Substitutions in a nanobody designed against a DUF7709 domain-containing protein

Target, a DUF7709 domain-containing protein: MTKVAGLDQLSVINQKVVGEGEVLPQVVLKDGSQVQTGTVATMLHNIELYNVGQRGQIEEELKIAIPTLVKVGLFDLFQVDEWINGTNAGRTFVGLHAKAYLQQKEQENN

Starting nanobody, numbered sequentially along the chain: QVQLVESGGGLVQPGGSLRLSCAASRSLSGISVVGWYRQAPGKERESVASHFRQIGDRYADSVKGRFTISRDNAKNTVYLQMNSLKPEDTAVYYCTTESLRDLESSWGQGTQVTVSS

Co-folded model of the target and the binder:
Amino acid sequence: MTKVAGLDQLSVINQKVVGEGEVLPQVVLKDGSQVQTGTVATMLHNIELYNVGQRGQIEEELKIAIPTLVKVGLFDLFQVDEWINGTNAGRTFVGLHAKAYLQQKEQENN
Amino acid sequence: QVQLVESGGGLVQPGGSLRLSCAASRSLSGISVVGWYRQAPGKERESVASHFRQIGDRYADSVKGRFTISRDNAKNTVYLQMNSLKPEDTAVYYCTTESLRDLESSWGQGTQVTVSS
């Protein structure tokens, strides 16, 4: 079983986008990876907060989500350079960290 | 963990310059992101400048054109050159390293920068 980094932190972080009493399960994907649901929705929420000037915790929450966002294939559909080269500051923040994450993983395989 | 030691902070008048240094206990060559954060009283910590390995440098809008991140590979040292300093730059400045694969980060203890008449 492959634990995706940030799993436990995301279980708390992602509660911000659902109502009280709602449960966001952790699921095991077909490749055996365990991921926290709600991570894309929470990223979208946090990008909005980033764009209106929030920093600190918002930056940390966005970075914590990167391994899971990569695992679920977000950046296979939307290439990281598309995020970096746009005009949305929060999207650029995510794209830069996602690109850095992918380059570190590539380096370890070489 | 990487041990980080900042130096170079102090009191400076508006319009002045400071150069912050961050000595690392080991090579920074494999580190995903190296950067500087700052925290002013009553505010959240915010990224000021970041060096993304093999991608480039990024700066907060409030410091673009005035601050420059750089490094000296021979000394395992990261610098932040701060020019045209303003009172709103007053903060504790932290050097950071981040490994995004395992979500590990290292932070220095911080160095105070005060911009005041």

All structures and binding outcomes here were computed, and none was measured.

1. With I55A in CDR2 and S99T in CDR3 adopted, the binder was predicted to bind far more loosely than the starting design, the first baseline. I55 had rested against target K99, A100 and Q103, and S99 had hydrogen-bonded to target Q104. Alanine probably left that patch uncovered, but the variant had no reliable docking and neither substitution could be singled out.

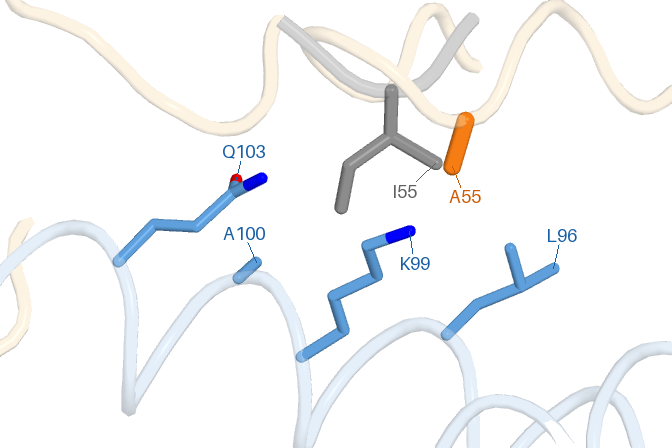
I55A beside target L96, K99, A100 and Q103, with the old side chain gray, the new one orange and target residues blue. Throughout, dashed lines are the polar contacts of just the one model drawn; the discussion ignores those that don't recur across predictions.

2. With V33K in CDR1 and F52P in CDR2, the modelled grip was much worse. V33 had grazed target H97 and A100, while F52 lay against target L96 and H97. No convincing complex emerged. Lysine may have put a charge beside a largely nonpolar patch, and proline both removed the aromatic ring and constrained the backbone.

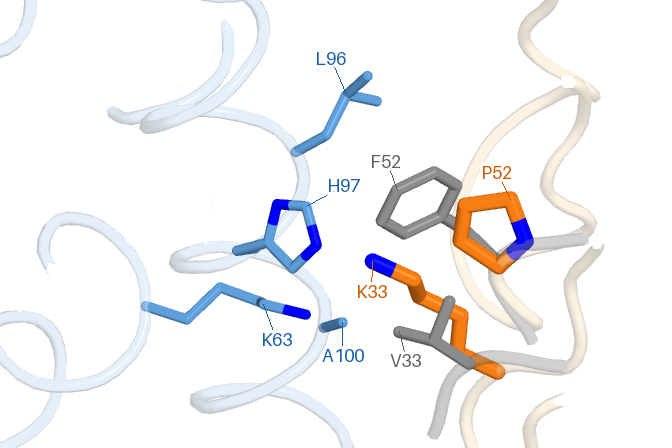
F52P and V33K overlaid on the earlier pose, near target L96, H97 and A100.

3. The V33S and Q54L variant was expected to bind far less tightly than the baseline. V33 and the CDR2 residue Q54, near target Q103, had made only glancing contacts, which did not explain why the placement became uncertain. The starting design stayed the baseline.

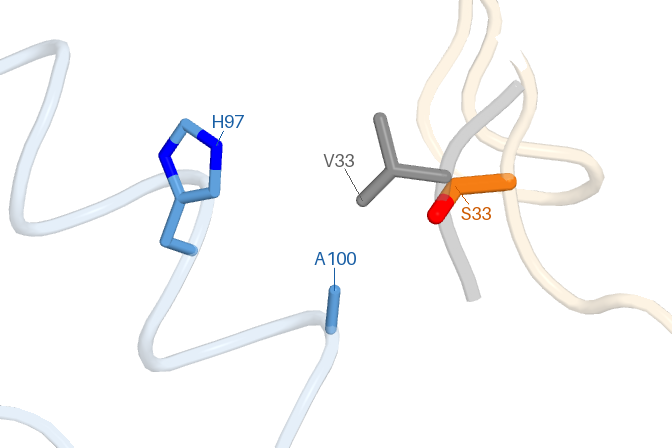
V33S overlaid on the earlier pose, near target H97 and A100.

4. The predicted outcome for G30R in CDR1, with L100I and D102R in CDR3, was a large gain. L100 had touched target H97, A100 and Y101 and made a backbone hydrogen bond to Q104; isoleucine instead sat against target I66, H97 and Y101. Neither new arginine held a steady contact. The binder's R101 gained contacts with target Y101 and Q104, while framework contacts with target R55 and G56 disappeared. A better-seated CDR3 was a plausible cause, and all three substitutions entered the baseline.

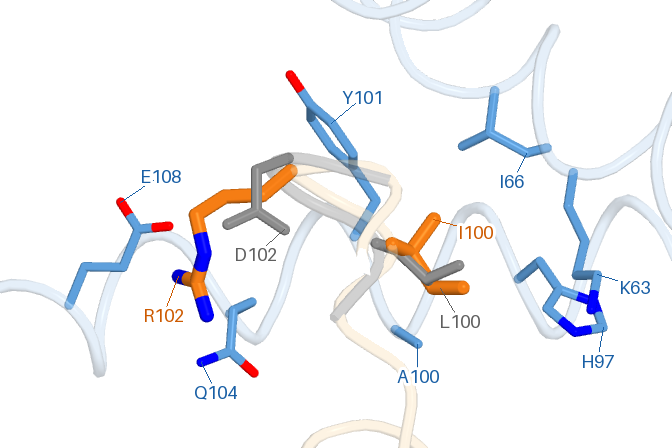
L100I and D102R with target I66, H97, Y101, Q104 and E108.

5. The binder with Q54R and I55M in CDR2 and L103D in CDR3 was predicted to bind far less avidly than the baseline, and had no dependable pose. L103 had nestled against target A5, I64 and P67, a hydrophobic site likely to penalize aspartate. The CDR2 substitutions, near target Q103, could also have contributed.

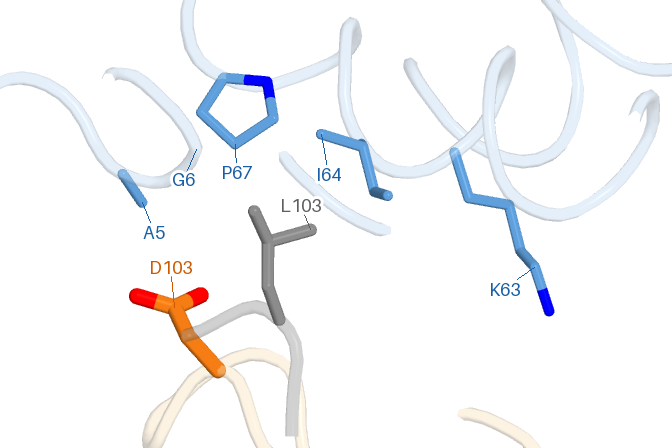
L103D overlaid on the earlier pose, near target A5, I64 and P67.

6. The computed verdict on L103Y alone was sharply reduced binding. Again the binder could not be placed with confidence. Tyrosine's long, rigid ring and hydroxyl probably fitted the target's A5, I64 and P67 site less well than leucine.

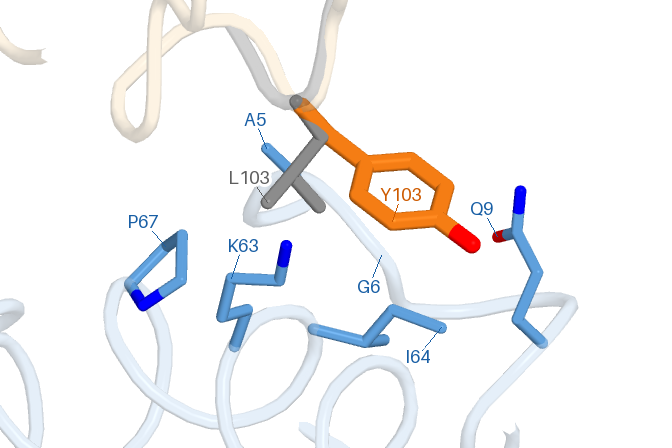
L103Y near target A5, I64 and P67.

7. Once S99N was adopted, the binder was predicted to bind more tightly. In this baseline, S99 no longer held a steady target contact. Asparagine hydrogen-bonded to target Q104, presumably because its amide reached farther than serine's hydroxyl. N99 was carried forward.

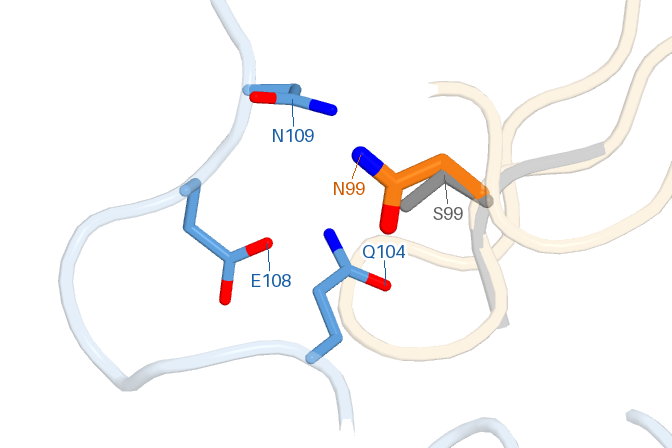
S99N with target Q104, E108 and N109.

8. With S32I and V33I in CDR1, the binder gripped the target better in the model. Position 32 traded a hydrogen bond to target Q104 for close contact with A100 and Q104, and position 33 went from brushing target A100 to resting on it. The binder's R30 now hydrogen-bonded to target Q107, though framework contacts with target G56, Q57 and E59 were lost. The added hydrocarbon probably covered the small alanine and its helix more fully. The pair joined the baseline.

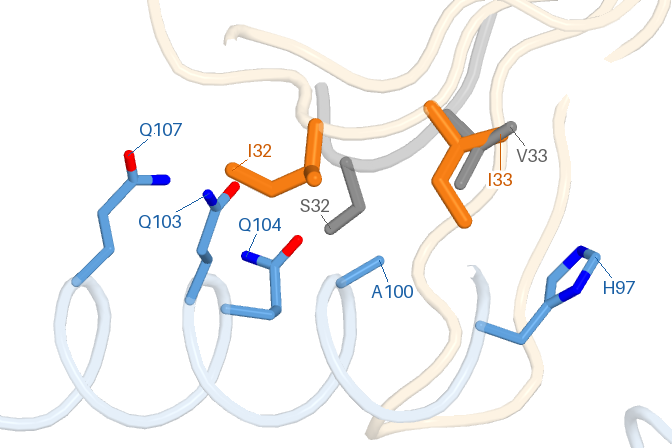
S32I and V33I with target A100, Q104 and Q107.

9. The variant with R53Y in CDR2 and E98D and L103V in CDR3 was expected to bind much less tightly than the baseline. Position 53 exchanged its hydrogen bond to target Q107 for a backbone bond to Q103, and R30 also let go of Q107. D98 kept the salt bridge to target K63, and V103 kept leucine's partners. A weaker hold on Q107 or looser filling by valine could have been responsible.

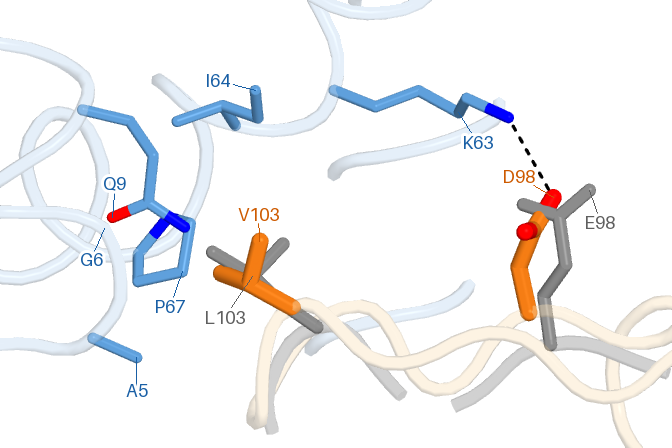
L103V and E98D with target A5, K63, I64 and P67.

10. For F52L, the predicted outcome against the baseline was a loss. Phenylalanine had spanned target L96, H97 and A100, whereas leucine reached only L96. The binder's I55 picked up target L96 and A100, but this apparently could not replace a broad ring lying along the helix.

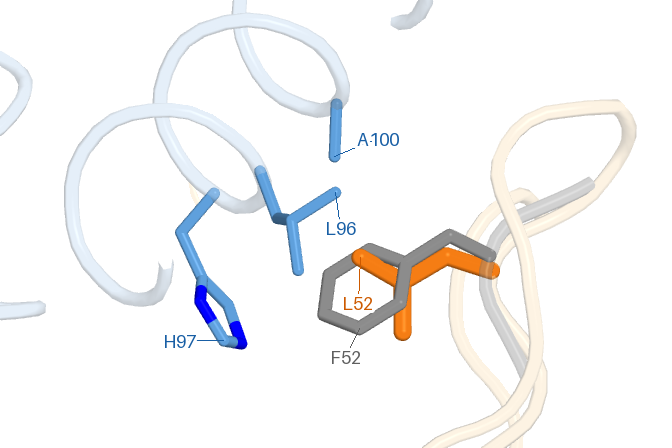
F52L with target L96, H97 and A100.

11. The binder with I32L and L103G was modelled as binding far less avidly than the baseline. L32 shifted from target A100 toward Q103 while keeping Q104, and R30 lost part of its hold on target Q107. Glycine abandoned target A5, I64 and P67 altogether. That vacancy was the likelier cost, though the two were not separated.

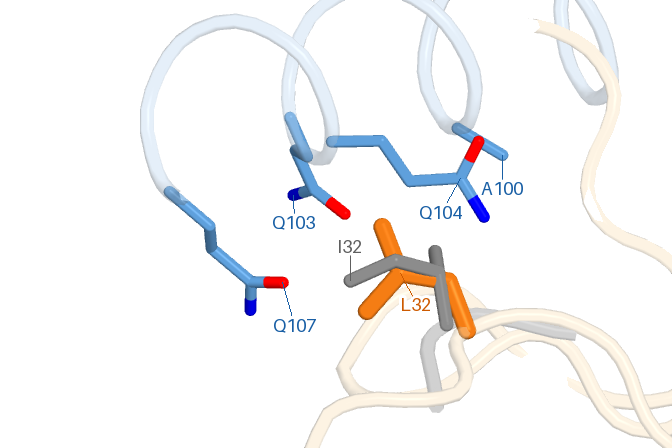
I32L with target A100, Q103 and Q104.

12. The predicted verdict on L103Y, retried on the current baseline, was reduced binding. This time a pose was obtained, in which tyrosine touched target I64 and hydrogen-bonded to E60 but lost A5 and P67. The polar bond seemed a poor exchange for leucine's hydrophobic fit.

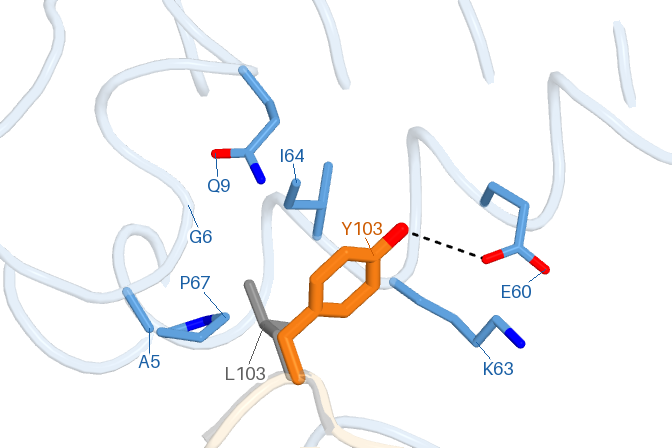
L103Y with target A5, E60, I64 and P67.

13. Once I100L restored the original residue, the binder was predicted to bind more loosely. Leucine kept target K63, H97 and Y101 and regained the backbone hydrogen bond to Q104, but lost I66 and A100. The binder's R101 also moved close to the like charge of target K105. Isoleucine's branching appeared to suit this site better, supporting a role for L100I in variant 4.

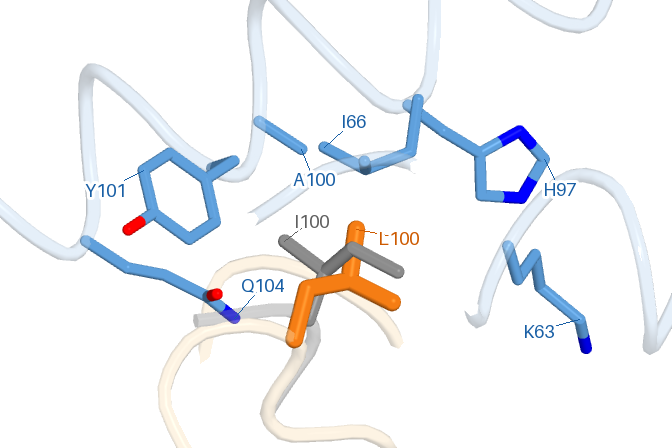
I100L with target I66, H97, A100, Y101 and Q104.

14. With R102W, the computed grip was about the same. Arginine had only skimmed target E108, and tryptophan hydrogen-bonded to it. A bond at the edge of the interface may have been worth little in competition with water. The baseline kept R102.

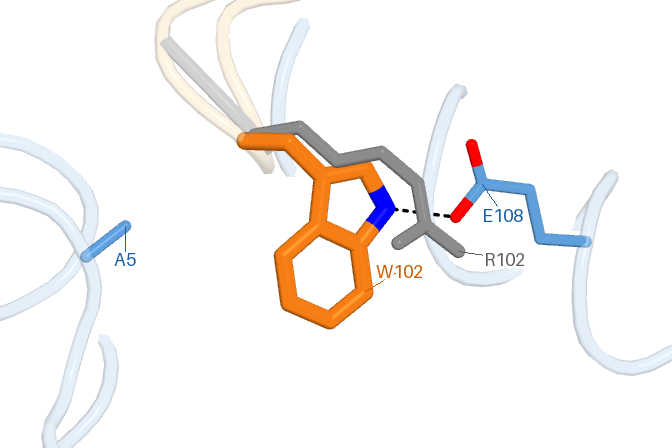
R102W with target A5 and E108.

15. The R30Y, I32Y and N99Q variant was expected to bind far less tightly than the baseline. Y30 still touched target Q107 but lacked R30's hydrogen bonds. Y32 left target A100 and hydrogen-bonded to Q103 and Q107, while Q99 bonded to target Q104 in place of N99's bond to E108. The binder's F52 lost target A100 and its I100 lost H97, suggesting that the bulkier residues together disturbed the central packing.

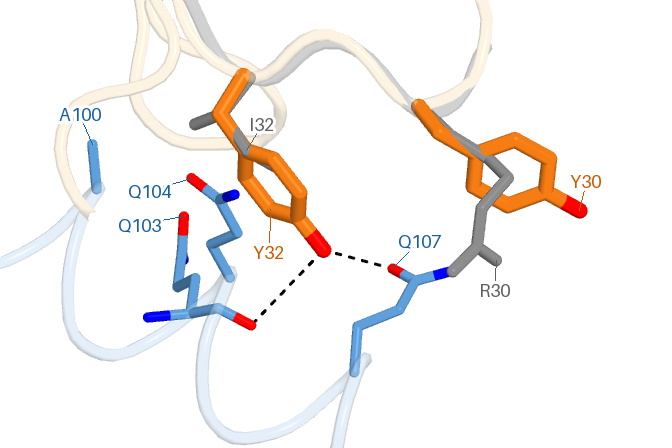
I32Y and R30Y with target A100, Q103, Q104 and Q107.

16. The modelled outcome for I100W, relative to the baseline, was a large loss. Tryptophan lay against target E60 and K63, giving up I66, H97, A100 and Y101, and the binder's L103 lost target I64 and P67. The indole was probably too big for the site and unseated the neighboring part of CDR3.

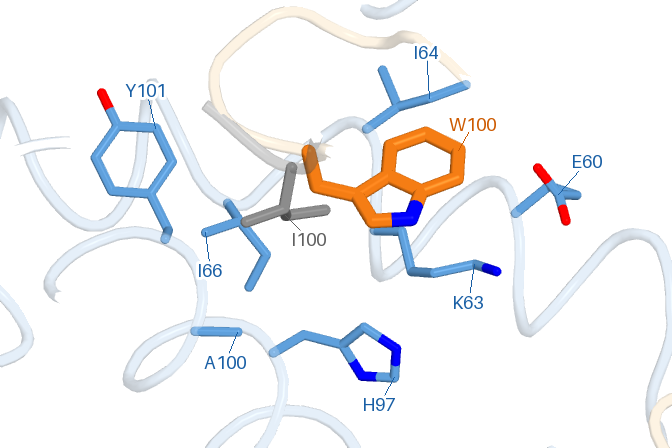
I100W with target E60, K63, I66, H97 and Y101.

17. The binder with R102H was predicted to bind about as avidly as the baseline. Like tryptophan, histidine replaced a faint contact with a hydrogen bond to target E108, again suggesting a tolerant edge position. It was not carried forward.

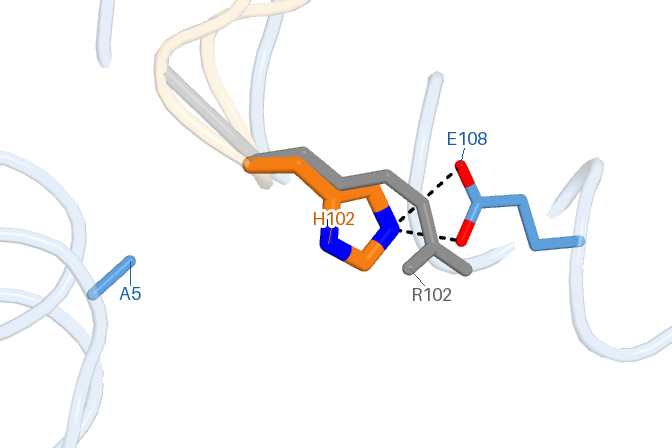
R102H with target A5 and E108.

18. The computed verdict on F52G and I55L was greatly reduced binding, with no trustworthy docking. Glycine removed the ring covering target L96, H97 and A100, and leucine reshaped the side chain facing target K99 and Q103. Given the result for F52L, losing the ring probably mattered, although I55L's share was unknown.

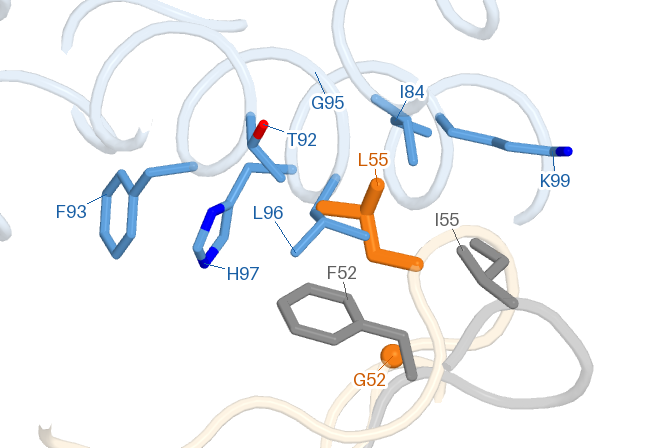
I55L and F52G overlaid on the earlier pose, near target F93, L96, H97 and K99.

The best design was variant 8, carrying G30R, S32I, V33I, S99N, L100I and D102R. It had a confidently modelled interface and was predicted to bind far better than the start.

Final sequence: QVQLVESGGGLVQPGGSLRLSCAASRSLSRIIIVGWYRQAPGKERESVASHFRQIGDRYADSVKGRFTISRDNAKNTVYLQMNSLKPEDTAVYYCTTENIRRLESSWGQGTQVTVSS

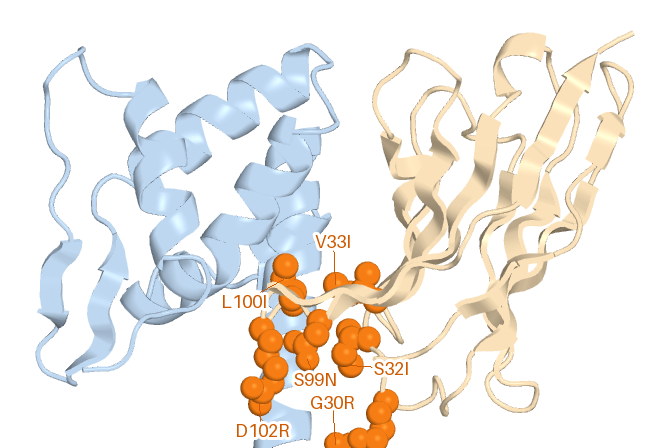
The final complex, with the target pale blue, the binder pale orange and side chains that differ from the start as orange spheres.

For this target, the predictions favored closely fitted hydrophobic side chains. Single substitutions supported isoleucine at binder position 100, against target I66, H97, A100 and Y101; leucine at 103, against target A5, I64 and P67; and phenylalanine at 52, across target L96, H97 and A100. Isoleucines at 32 and 33 helped as a pair over target A100. I55 was changed only in combinations, all unfavorable.

Around that core, the predictions favored asparagine at 99, beside target Q104 and E108. The final model also paired binder R30 and R53 with target Q107, Y37 and E98 with target K63, R58 with target E59, and R101 with target E108, though their individual worth was untested. Position 102 accepted arginine, tryptophan or histidine.

The changes to avoid, by these predictions, were large aromatics at 100 or 103, shrinking 52, and trading hydrophobic contact at those positions for an extra hydrogen bond.